# Fitting a helical minibinder to a polyketide cyclase/dehydrase

The target is a polyketide cyclase/dehydrase: MWTHEESIEIDATPAQVWAVFADVPGWQRWNAGIERIQLHGPFATGTTFTMQPPGTDAFVSTLIAVDEQQAFTDETLIDETRVVVDHRIEALSPRRVRVTYATQITGPEAASIGPQVTGDFGDVLRALKRIAEEAG

The starting design is a minibinder of 71 residues: IMTLRSFFKARISSARQRKRSEIEELRRRGGGGSPEEIAATARKFERKIAEAQRKLARVLEFERERERERR

Predicted complex (target, then binder):
């Protein structure tokens, strides 16, 4: 099993950060690595989402947990390897949170793919901070 | 969630590791694995890696186009 955590502190409320997370169609406006994202149902446990740029395979993930204003978790399969990313919101004060992307990878290739999966999360978290603080 | 770049980079890394692992397993069998079996396994993964590399290249080109349009 391969694990990774990366965090950032954001001057926003849990509700403000959650509003950004729940606006899945809006993710591509601030997260440079997101392209043509489609949520196939409500932002709730069991819903899948996809990204499919022209000329490539669809990238498919499943929301396996959604706990309003606290966390959501997605699962993606890469061959026989299972990638789970938990996105946690922890209130530090009324207008400050810590957001953590916690990754857990299981399967025979976990150590090979872990660094590739998590390598841009620092940039992603900085972008989340920017948009969430602008909304406040 | 993973970005598109990260997804395809992960697929390339996975395929490379699986190639190494399967060839090592073939070599460990009695008789050291046949050259034909090893070559066939290598070609299978080389095709998977090349396809994933082409898809990554398309993703990166698309990202460059988006950045140019934003500037």
């Amino acid at each position: 099993m391969w694990t990774h955590e990366e965090s950032i502190e954001i001057d926003a409320t849990p509700a403000q950060v959650w509003a950004v997370f729940a606006d899945v169609p809006g993710w591509q406006r601030w997260n440079a690595g997101i392209e043509r994202i489609q949520l196939h149902g409500p932002f709730a446990t069991g819903t899948t989402f996809t990204m499919q740029p022209p000329g490539t395979d669809a990238f498919v993930s499943t929301l396996i947990a959604v706990d309003e204003q606290q966390a959501f978790t997605d699962e993606t399969l890469i061959d026989e390897t299972r990638v789970v990313v938990d996105h946690r919101i922890e209130a530090l004060s009324p207008r400050r949170v810590r957001v953590t992307y916690a990754t857990q990878i299981t399967g025979p290739e976990a150590a090979s793919i872990g660094p590739q999966v998590t390598g841009d999360f620092g940039d992603v978290l900085r972008a989340l901070k920017r948009i969430a603080e602008e909304a406040g | 969630i993973m970005t598109l770049r990260s997804f395809f980079k992960a697929r390339i890394s996975s395929a490379r590791q699986r190639k190494r692992s399967e060839i090592e397993e073939l070599r460990r069998r009695g008789g050291g694995g046949s050259p034909e079996e090893i070559a066939a396994t290598a070609r299978k993964f080389e095709r998977k890696i090349a396809e994933a590399q082409r898809k990554l290249a398309r993703v990166l080109e698309f990202e460059r186009e988006r950045e140019r349009e934003r500037r």

The binder's opening loop lies among hydrophobic target residues, including Trp27, Phe59, Ile78 and Val117. Its first helix runs past the target's acidic Asp120, Asp79 and Glu109, while its second reaches the target's Glu35 and Asp57.

All structures and outcomes here come from computation, and none is measured. Each trial mutates the template, meaning the best design so far. Mutated positions always belong to the binder.

## The opening loop and its neighboring helices

Trial 1 puts asparagine in place of Arg18, lysine in place of Val59 and glutamine in place of Glu63. Benchmarked against the template, the variant ranks far lower for predicted binding. Arg18, on the first helix, had formed a salt bridge with target Asp79, while the other two only graze the target from the second helix. Losing that bridge may matter, but the variant cannot be placed reliably, so the cause stays open.

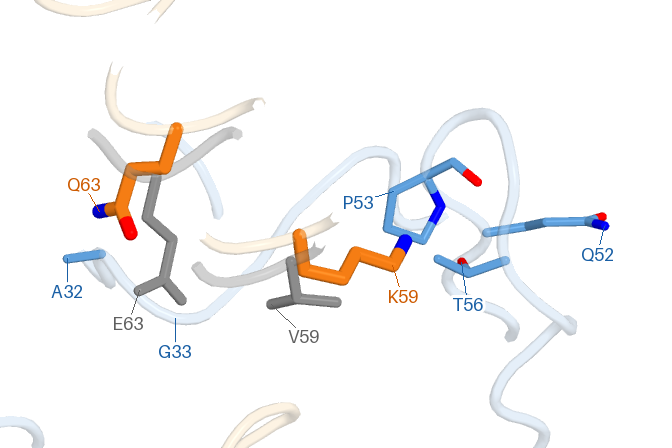
Gln63 and Lys59 overlaid on the template's pose near target Ala32, Gly33 and Thr56, with old side chains gray, new ones orange and target residues blue. In every panel, a dashed line is a polar contact in that particular model; the text follows the consensus of the predictions, so the two can differ.

Trial 2 uses histidine in place of Met2, tyrosine in place of Phe7 and arginine in place of Lys55. For this binder, modelled association is strongly disfavored relative to the template. Met2 and Phe7 had shared a patch formed by target Phe59, Thr76 and Ile78, and Lys55 had paired with target Asp57. No dependable arrangement emerges, and no single mutation can be blamed.

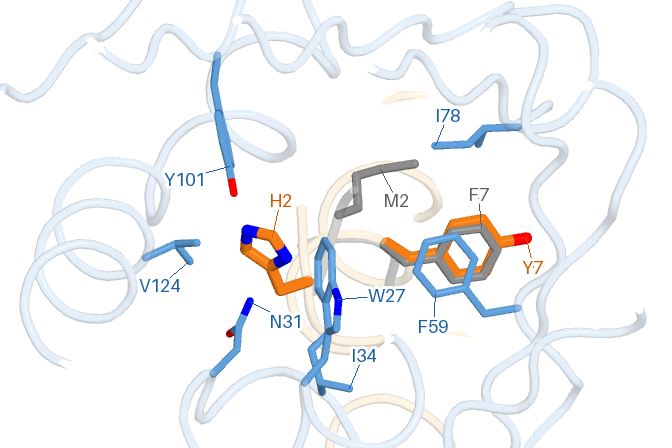
His2 and Tyr7 overlaid on the template's pose, with target Trp27, Phe59 and Ile78.

In trial 3, with aspartate in place of Phe8, glycine in place of Ser14 and leucine in place of Arg66, predicted affinity falls sharply. Leucine cannot reproduce Arg66's salt bridge to target Glu35 or its hydrogen bonds to the target backbone at Gln28 and Ile34. Glycine may also loosen the first helix, though the new geometry is uncertain.

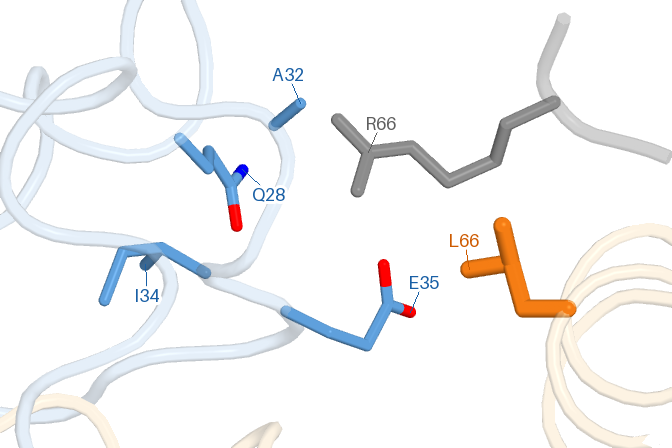
Leu66 overlaid on the template's pose beside target Gln28, Ile34 and Glu35.

Trial 4 tests leucine in place of Thr3 alone. According to the prediction, this makes the binder much worse at holding the target. The loop threonine had rested against target Gly33 and hydrogen-bonded to target Asp120. Leucine is larger and has no hydroxyl, and either difference could explain why the binder finds no convincing position.

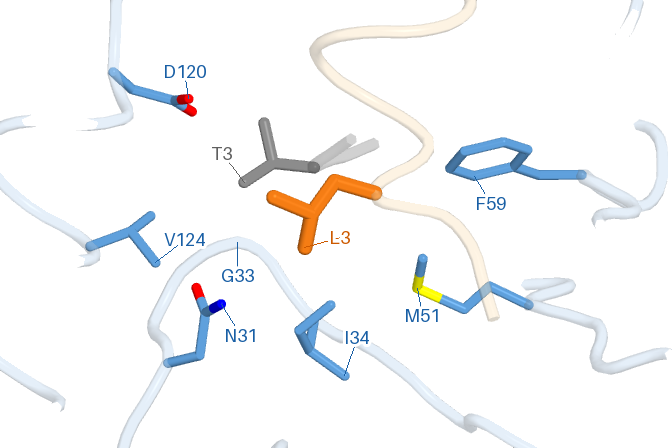
Leu3 overlaid on the template's pose near target Asn31, Gly33 and Asp120.

In trial 5, alanine in place of Met2 and valine in place of Phe7 leave a far weaker predicted binder. Both shorten side chains that had covered target Phe59 and Ile78. The new contacts are unresolved, but an underfilled hydrophobic patch is a reasonable inference.

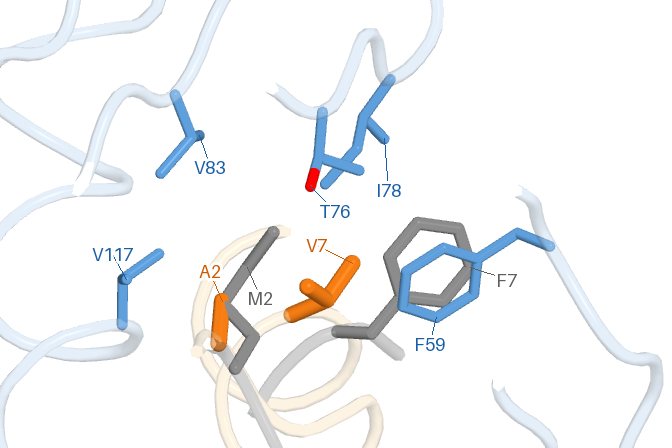
Ala2 and Val7 with target Phe59, Thr76, Ile78, Val83 and Val117.

Trial 6 puts leucine in place of Ala10, and the variant ranks below the template for computed binding. Alanine had fitted against target Ile113 from the first helix. A larger side chain may crowd that meeting, although there is no trustworthy placement to confirm it.

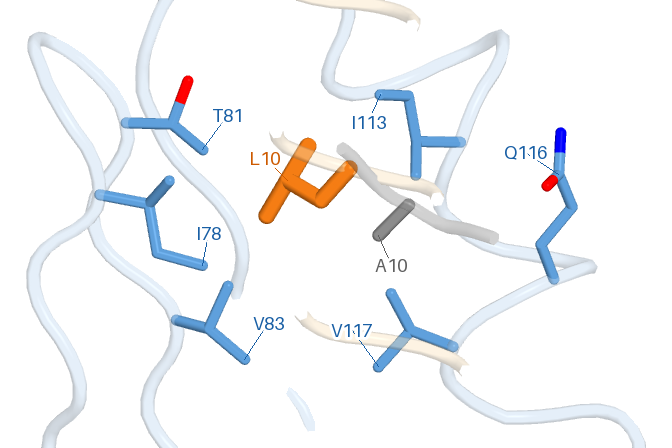
Leu10 with target Ile78, Ile113 and Val117.

Trial 7 combines valine in place of Ile1, leucine in place of Arg11 and leucine in place of Arg70. Predicted association is disfavored relative to the template. Valine still touches target Trp27 and Phe49 but loses Ile34, and Leu11 gives up the salt bridge to target Asp57. Either loss could contribute, whereas Arg70 had hardly reached the target.

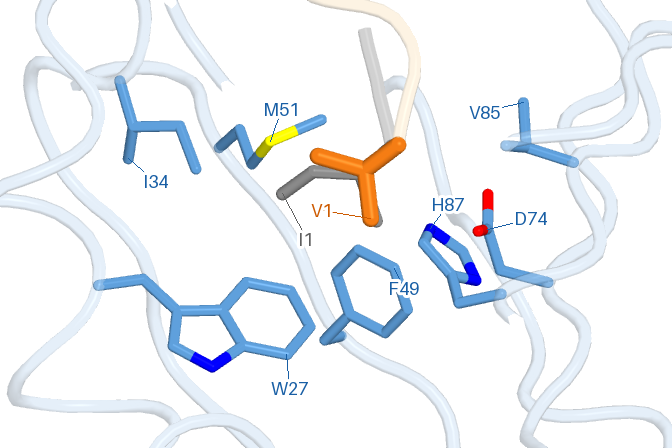
Val1 among target Trp27, Ile34, Phe49, Asp74 and His87.

## Around the target's aromatic residues

In trial 8, with tyrosine in place of Phe7 alone, predicted affinity rises, and this becomes the template. The ring stays against target Phe59 and Ile78 but leaves Thr76. Elsewhere, binder Gln17 gains a hydrogen bond to target Ser112, and binder Ser14 meets target Ile113. The new hydroxyl shows no bonding partner, so the benefit may come from a shift in seating. Trial 2's loss now points toward its other mutations, or their combination with this one.

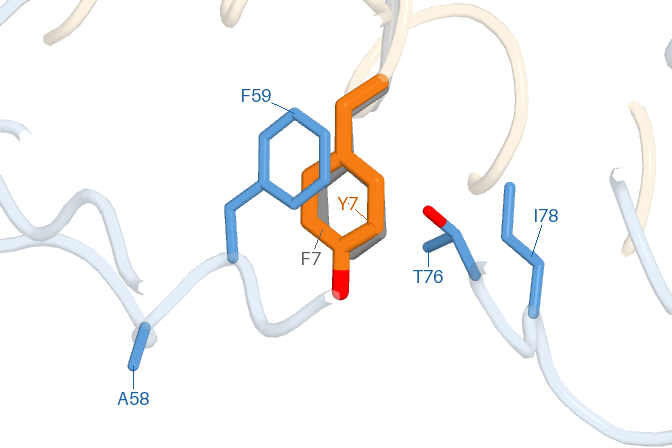
Tyr7 beside target Phe59, Thr76 and Ile78.

Trial 9 introduces methionine in place of Ile1 and alanine in place of Ser13. The prediction has this binder holding the target better, and both are carried forward. Met1 exchanges target Ile34 and Phe49 for Trp30, while keeping its backbone hydrogen bonds to target Asp74 and His87. Ala13 eases away from target Ser112. Flexible methionine may suit the tryptophans, but neither mutation is tested alone.

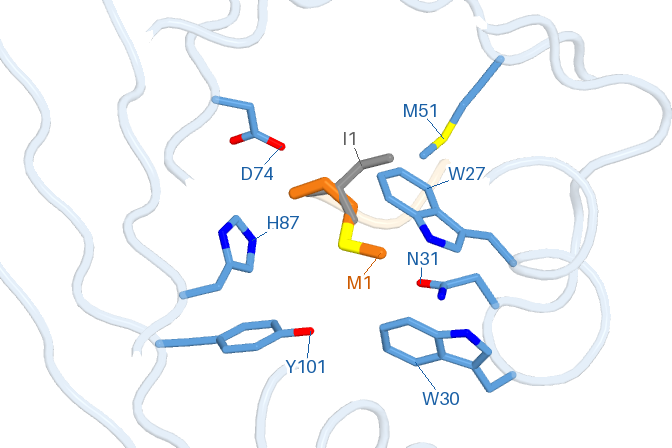
Met1 among target Trp27, Trp30, Met51, Asp74 and His87.

In trial 10, alanine in place of Leu4 leaves a binder predicted to be about equally good, so the template stands. At the start of the first helix, alanine loses target Met51 and Phe59, keeps Ile34 and Pro53, and adds Gly33. Leucine's bulk therefore seems dispensable.

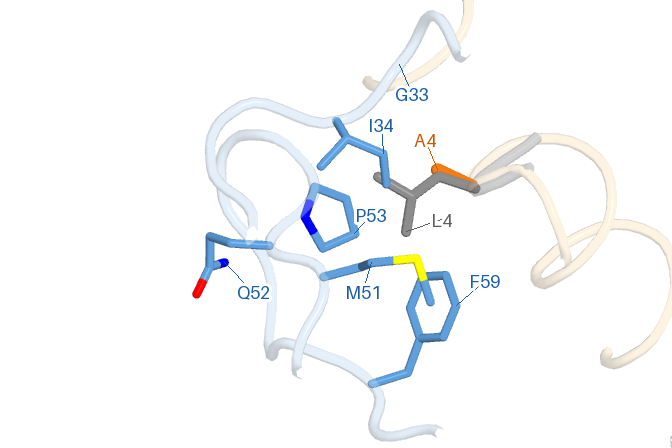
Ala4 with target Gly33, Ile34, Met51, Pro53 and Phe59.

Trial 11 puts tyrosine in place of Ala10 and methionine in place of Phe62. Against the template, it ranks far lower for predicted binding. Tyr10 adds a hydrogen bond to the backbone of target Ile78, but Met62, on the second helix, loses target Ile34, and binder Met2 loses target Val83. Together with trial 6, this suggests that bulk at position 10 unsettles the fit, though Met62 may share the blame.

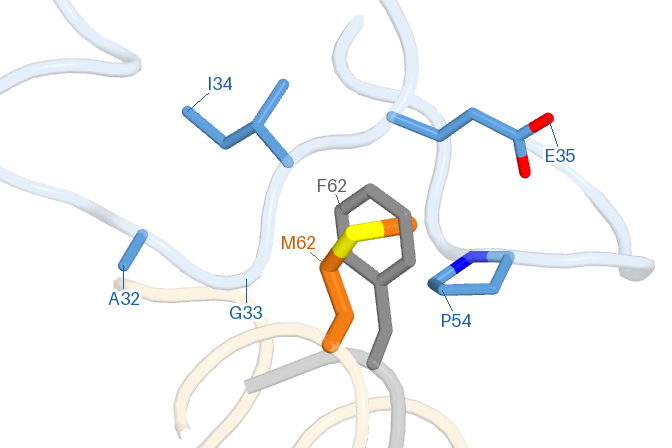
Met62 near target Gly33, Ile34, Glu35 and Pro54.

## The acidic rim and the loop beside it

Trial 12 brings alanine in place of Leu4, arginine in place of Ser21 and tyrosine in place of Lys55. Modelled association is favored over the template, and all three are kept. Ser21 had no lasting contact, whereas arginine reaches from the first helix to target Pro108 and forms salt bridges with target Glu80 and Glu109. Tyr55 stays against target Thr56 and hydrogen-bonds to target Asp57. Since Ala4 alone was neutral, the gain probably involves Arg21, Tyr55 or both.

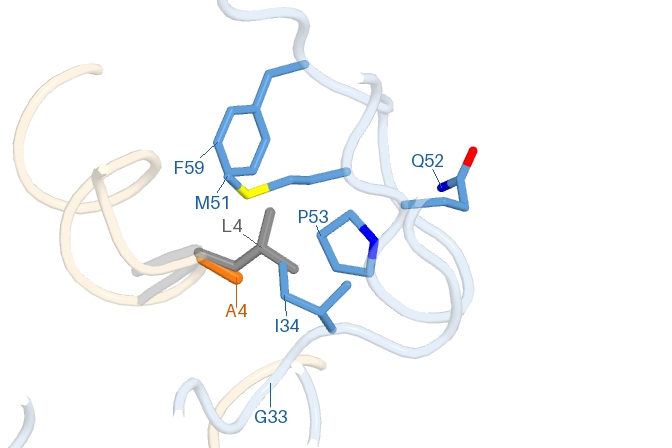
Ala4 near target Gly33, Met51 and Pro53.

In trial 13, with arginine in place of Thr3, leucine in place of Tyr7 and asparagine in place of Ala13, computed affinity drops steeply. Arg3 forms a salt bridge with target Asp120, but Leu7 loses target Thr76, and binder Met1 loses its backbone hydrogen bond to target Asp74. Position 13 remains peripheral. The new charge pair apparently cannot make up for a disturbed loop, a missing ring or both.

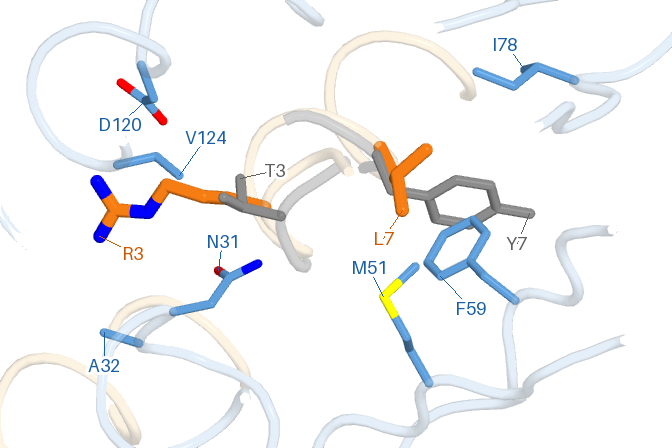
Arg3 and Leu7 with target Phe59, Ile78, Asp120 and Val124.

Trial 14 uses threonine in place of Ser6 and glutamate in place of Arg11. According to the prediction, the binder becomes worse at holding the target. Thr6 keeps target Val117 and adds Gln116 and Asp120, but Glu11 cannot pair with target Asp57. That bridge also disappears in trial 7, making it a plausible, though never isolated, cause.

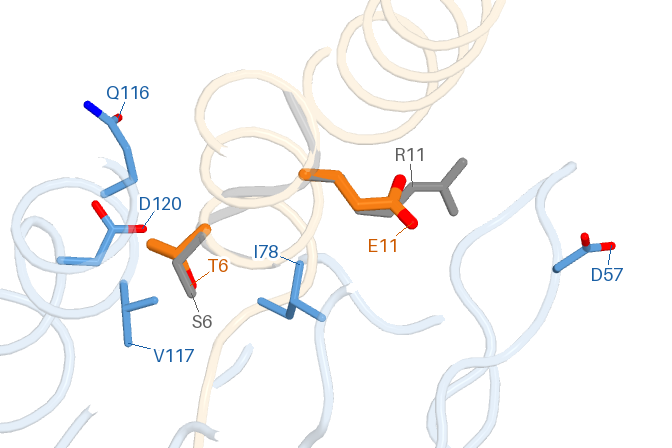
Thr6 and Glu11 with target Asp57, Ile78, Val117 and Asp120.

In trial 15, isoleucine in place of Thr3 leaves a much weaker predicted binder, whose position on the target is unclear. Isoleucine branches like threonine but is larger and cannot offer a side-chain hydrogen bond to target Asp120. Alongside leucine and arginine, it suggests that this site needs both compactness and a hydroxyl.

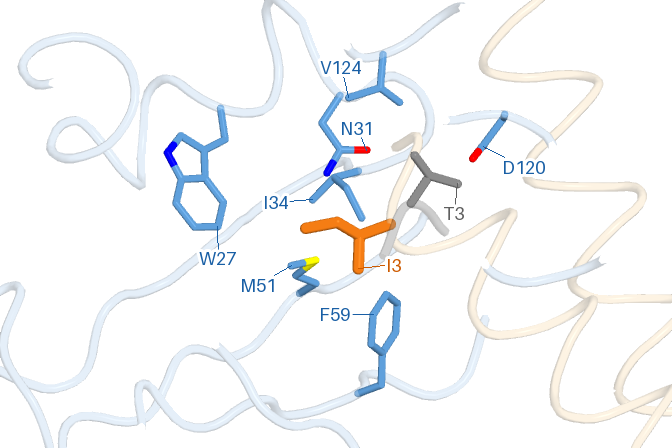
Ile3 overlaid on the template's pose near target Asn31, Asp120 and Val124.

Trial 16 puts isoleucine in place of Met1 and serine in place of Arg66. The variant ranks about level with the template for computed binding and is not adopted. Ile1 keeps the contacts with target Trp27, Trp30, Asp74 and His87 and adds Phe72, while Ser66 loses steady contact with the target. Both mutations may be tolerated, or their effects may cancel.

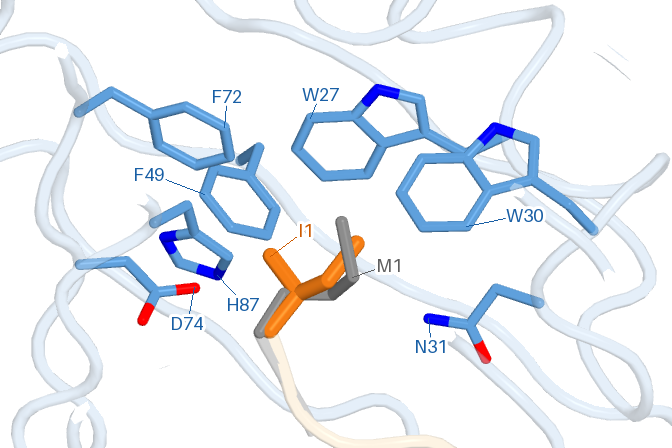
Ile1 among target Trp27, Trp30, Phe72, Asp74 and His87.

For the binder in trial 17, carrying leucine in place of Arg21 and tyrosine in place of Val59, predicted association is heavily disfavored. Leucine abandons the salt bridges to target Glu80 and Glu109, and Tyr59 trades target Pro53 for Gly33. Binder Arg18 picks up a bridge to target Glu109, evidently without compensating. This supports a role for Arg21, although added bulk at position 59 could also hurt.

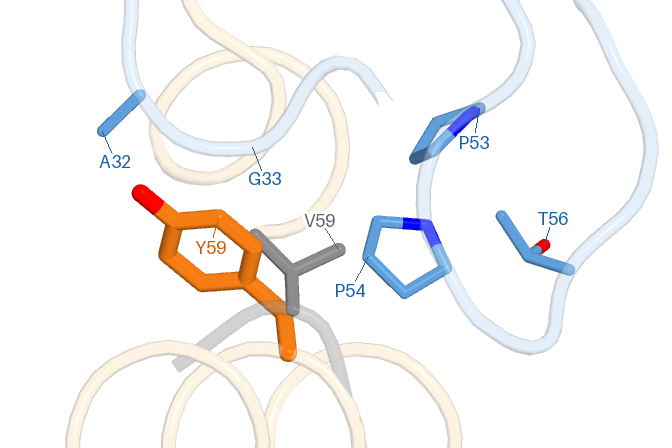
Tyr59 near target Gly33, Pro53 and Thr56.

In trial 18, with asparagine in place of Ser14 and glutamate in place of Arg18, expected affinity falls. Asn14 keeps a hydrogen bond to target Asp79 and adds one to target Thr81. Glu18, however, sets a negative charge beside that same aspartate, and the repulsion plausibly outweighs the added contacts.

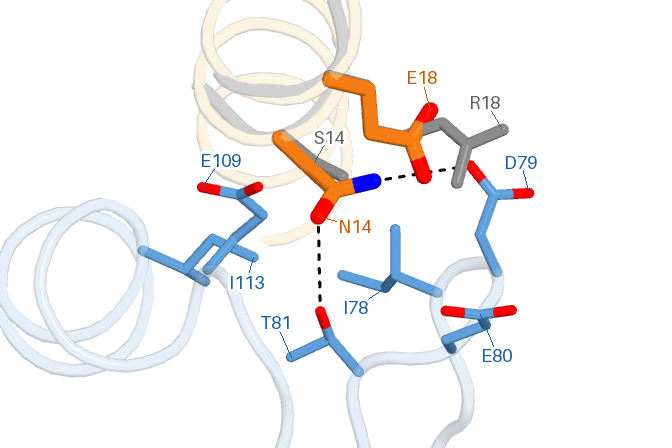
Asn14 and Glu18 with target Asp79, Thr81, Glu109 and Ile113.

## The whole interface

The best design comes from trial 12 and is predicted to bind far better than the start. It carries Met1, Ala4, Tyr7, Ala13, Arg21 and Tyr55.

Its sequence is: MMTARSYFKARIASARQRKRREIEELRRRGGGGSPEEIAATARKFERKIAEAQRYLARVLEFERERERERR

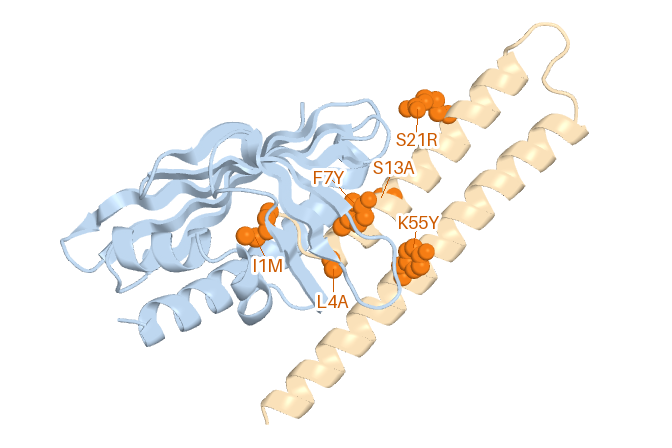
The final complex, with the target pale blue, the binder pale orange and side chains that differ from the start as orange spheres.

The predictions favor a binder anchored by its opening loop and first helix. Position 1 suits methionine or isoleucine against the target's tryptophans. Met2 and an aromatic ring at position 7, preferably tyrosine, cover the patch around target Ile78. The clearest preference is for threonine at position 3, hydrogen-bonded to target Asp120. Position 10 does best small, and alanine suffices at position 4.

Around that anchor, the predictions favor arginines at positions 11, 18 and 21 facing the target's acidic loops, and they accommodate Tyr55 beside target Asp57, although this evidence comes from combined mutations. They argue against larger side chains at positions 3 and 10, against shrinking positions 2 and 7 together, and against neutral or negative replacements for those arginines.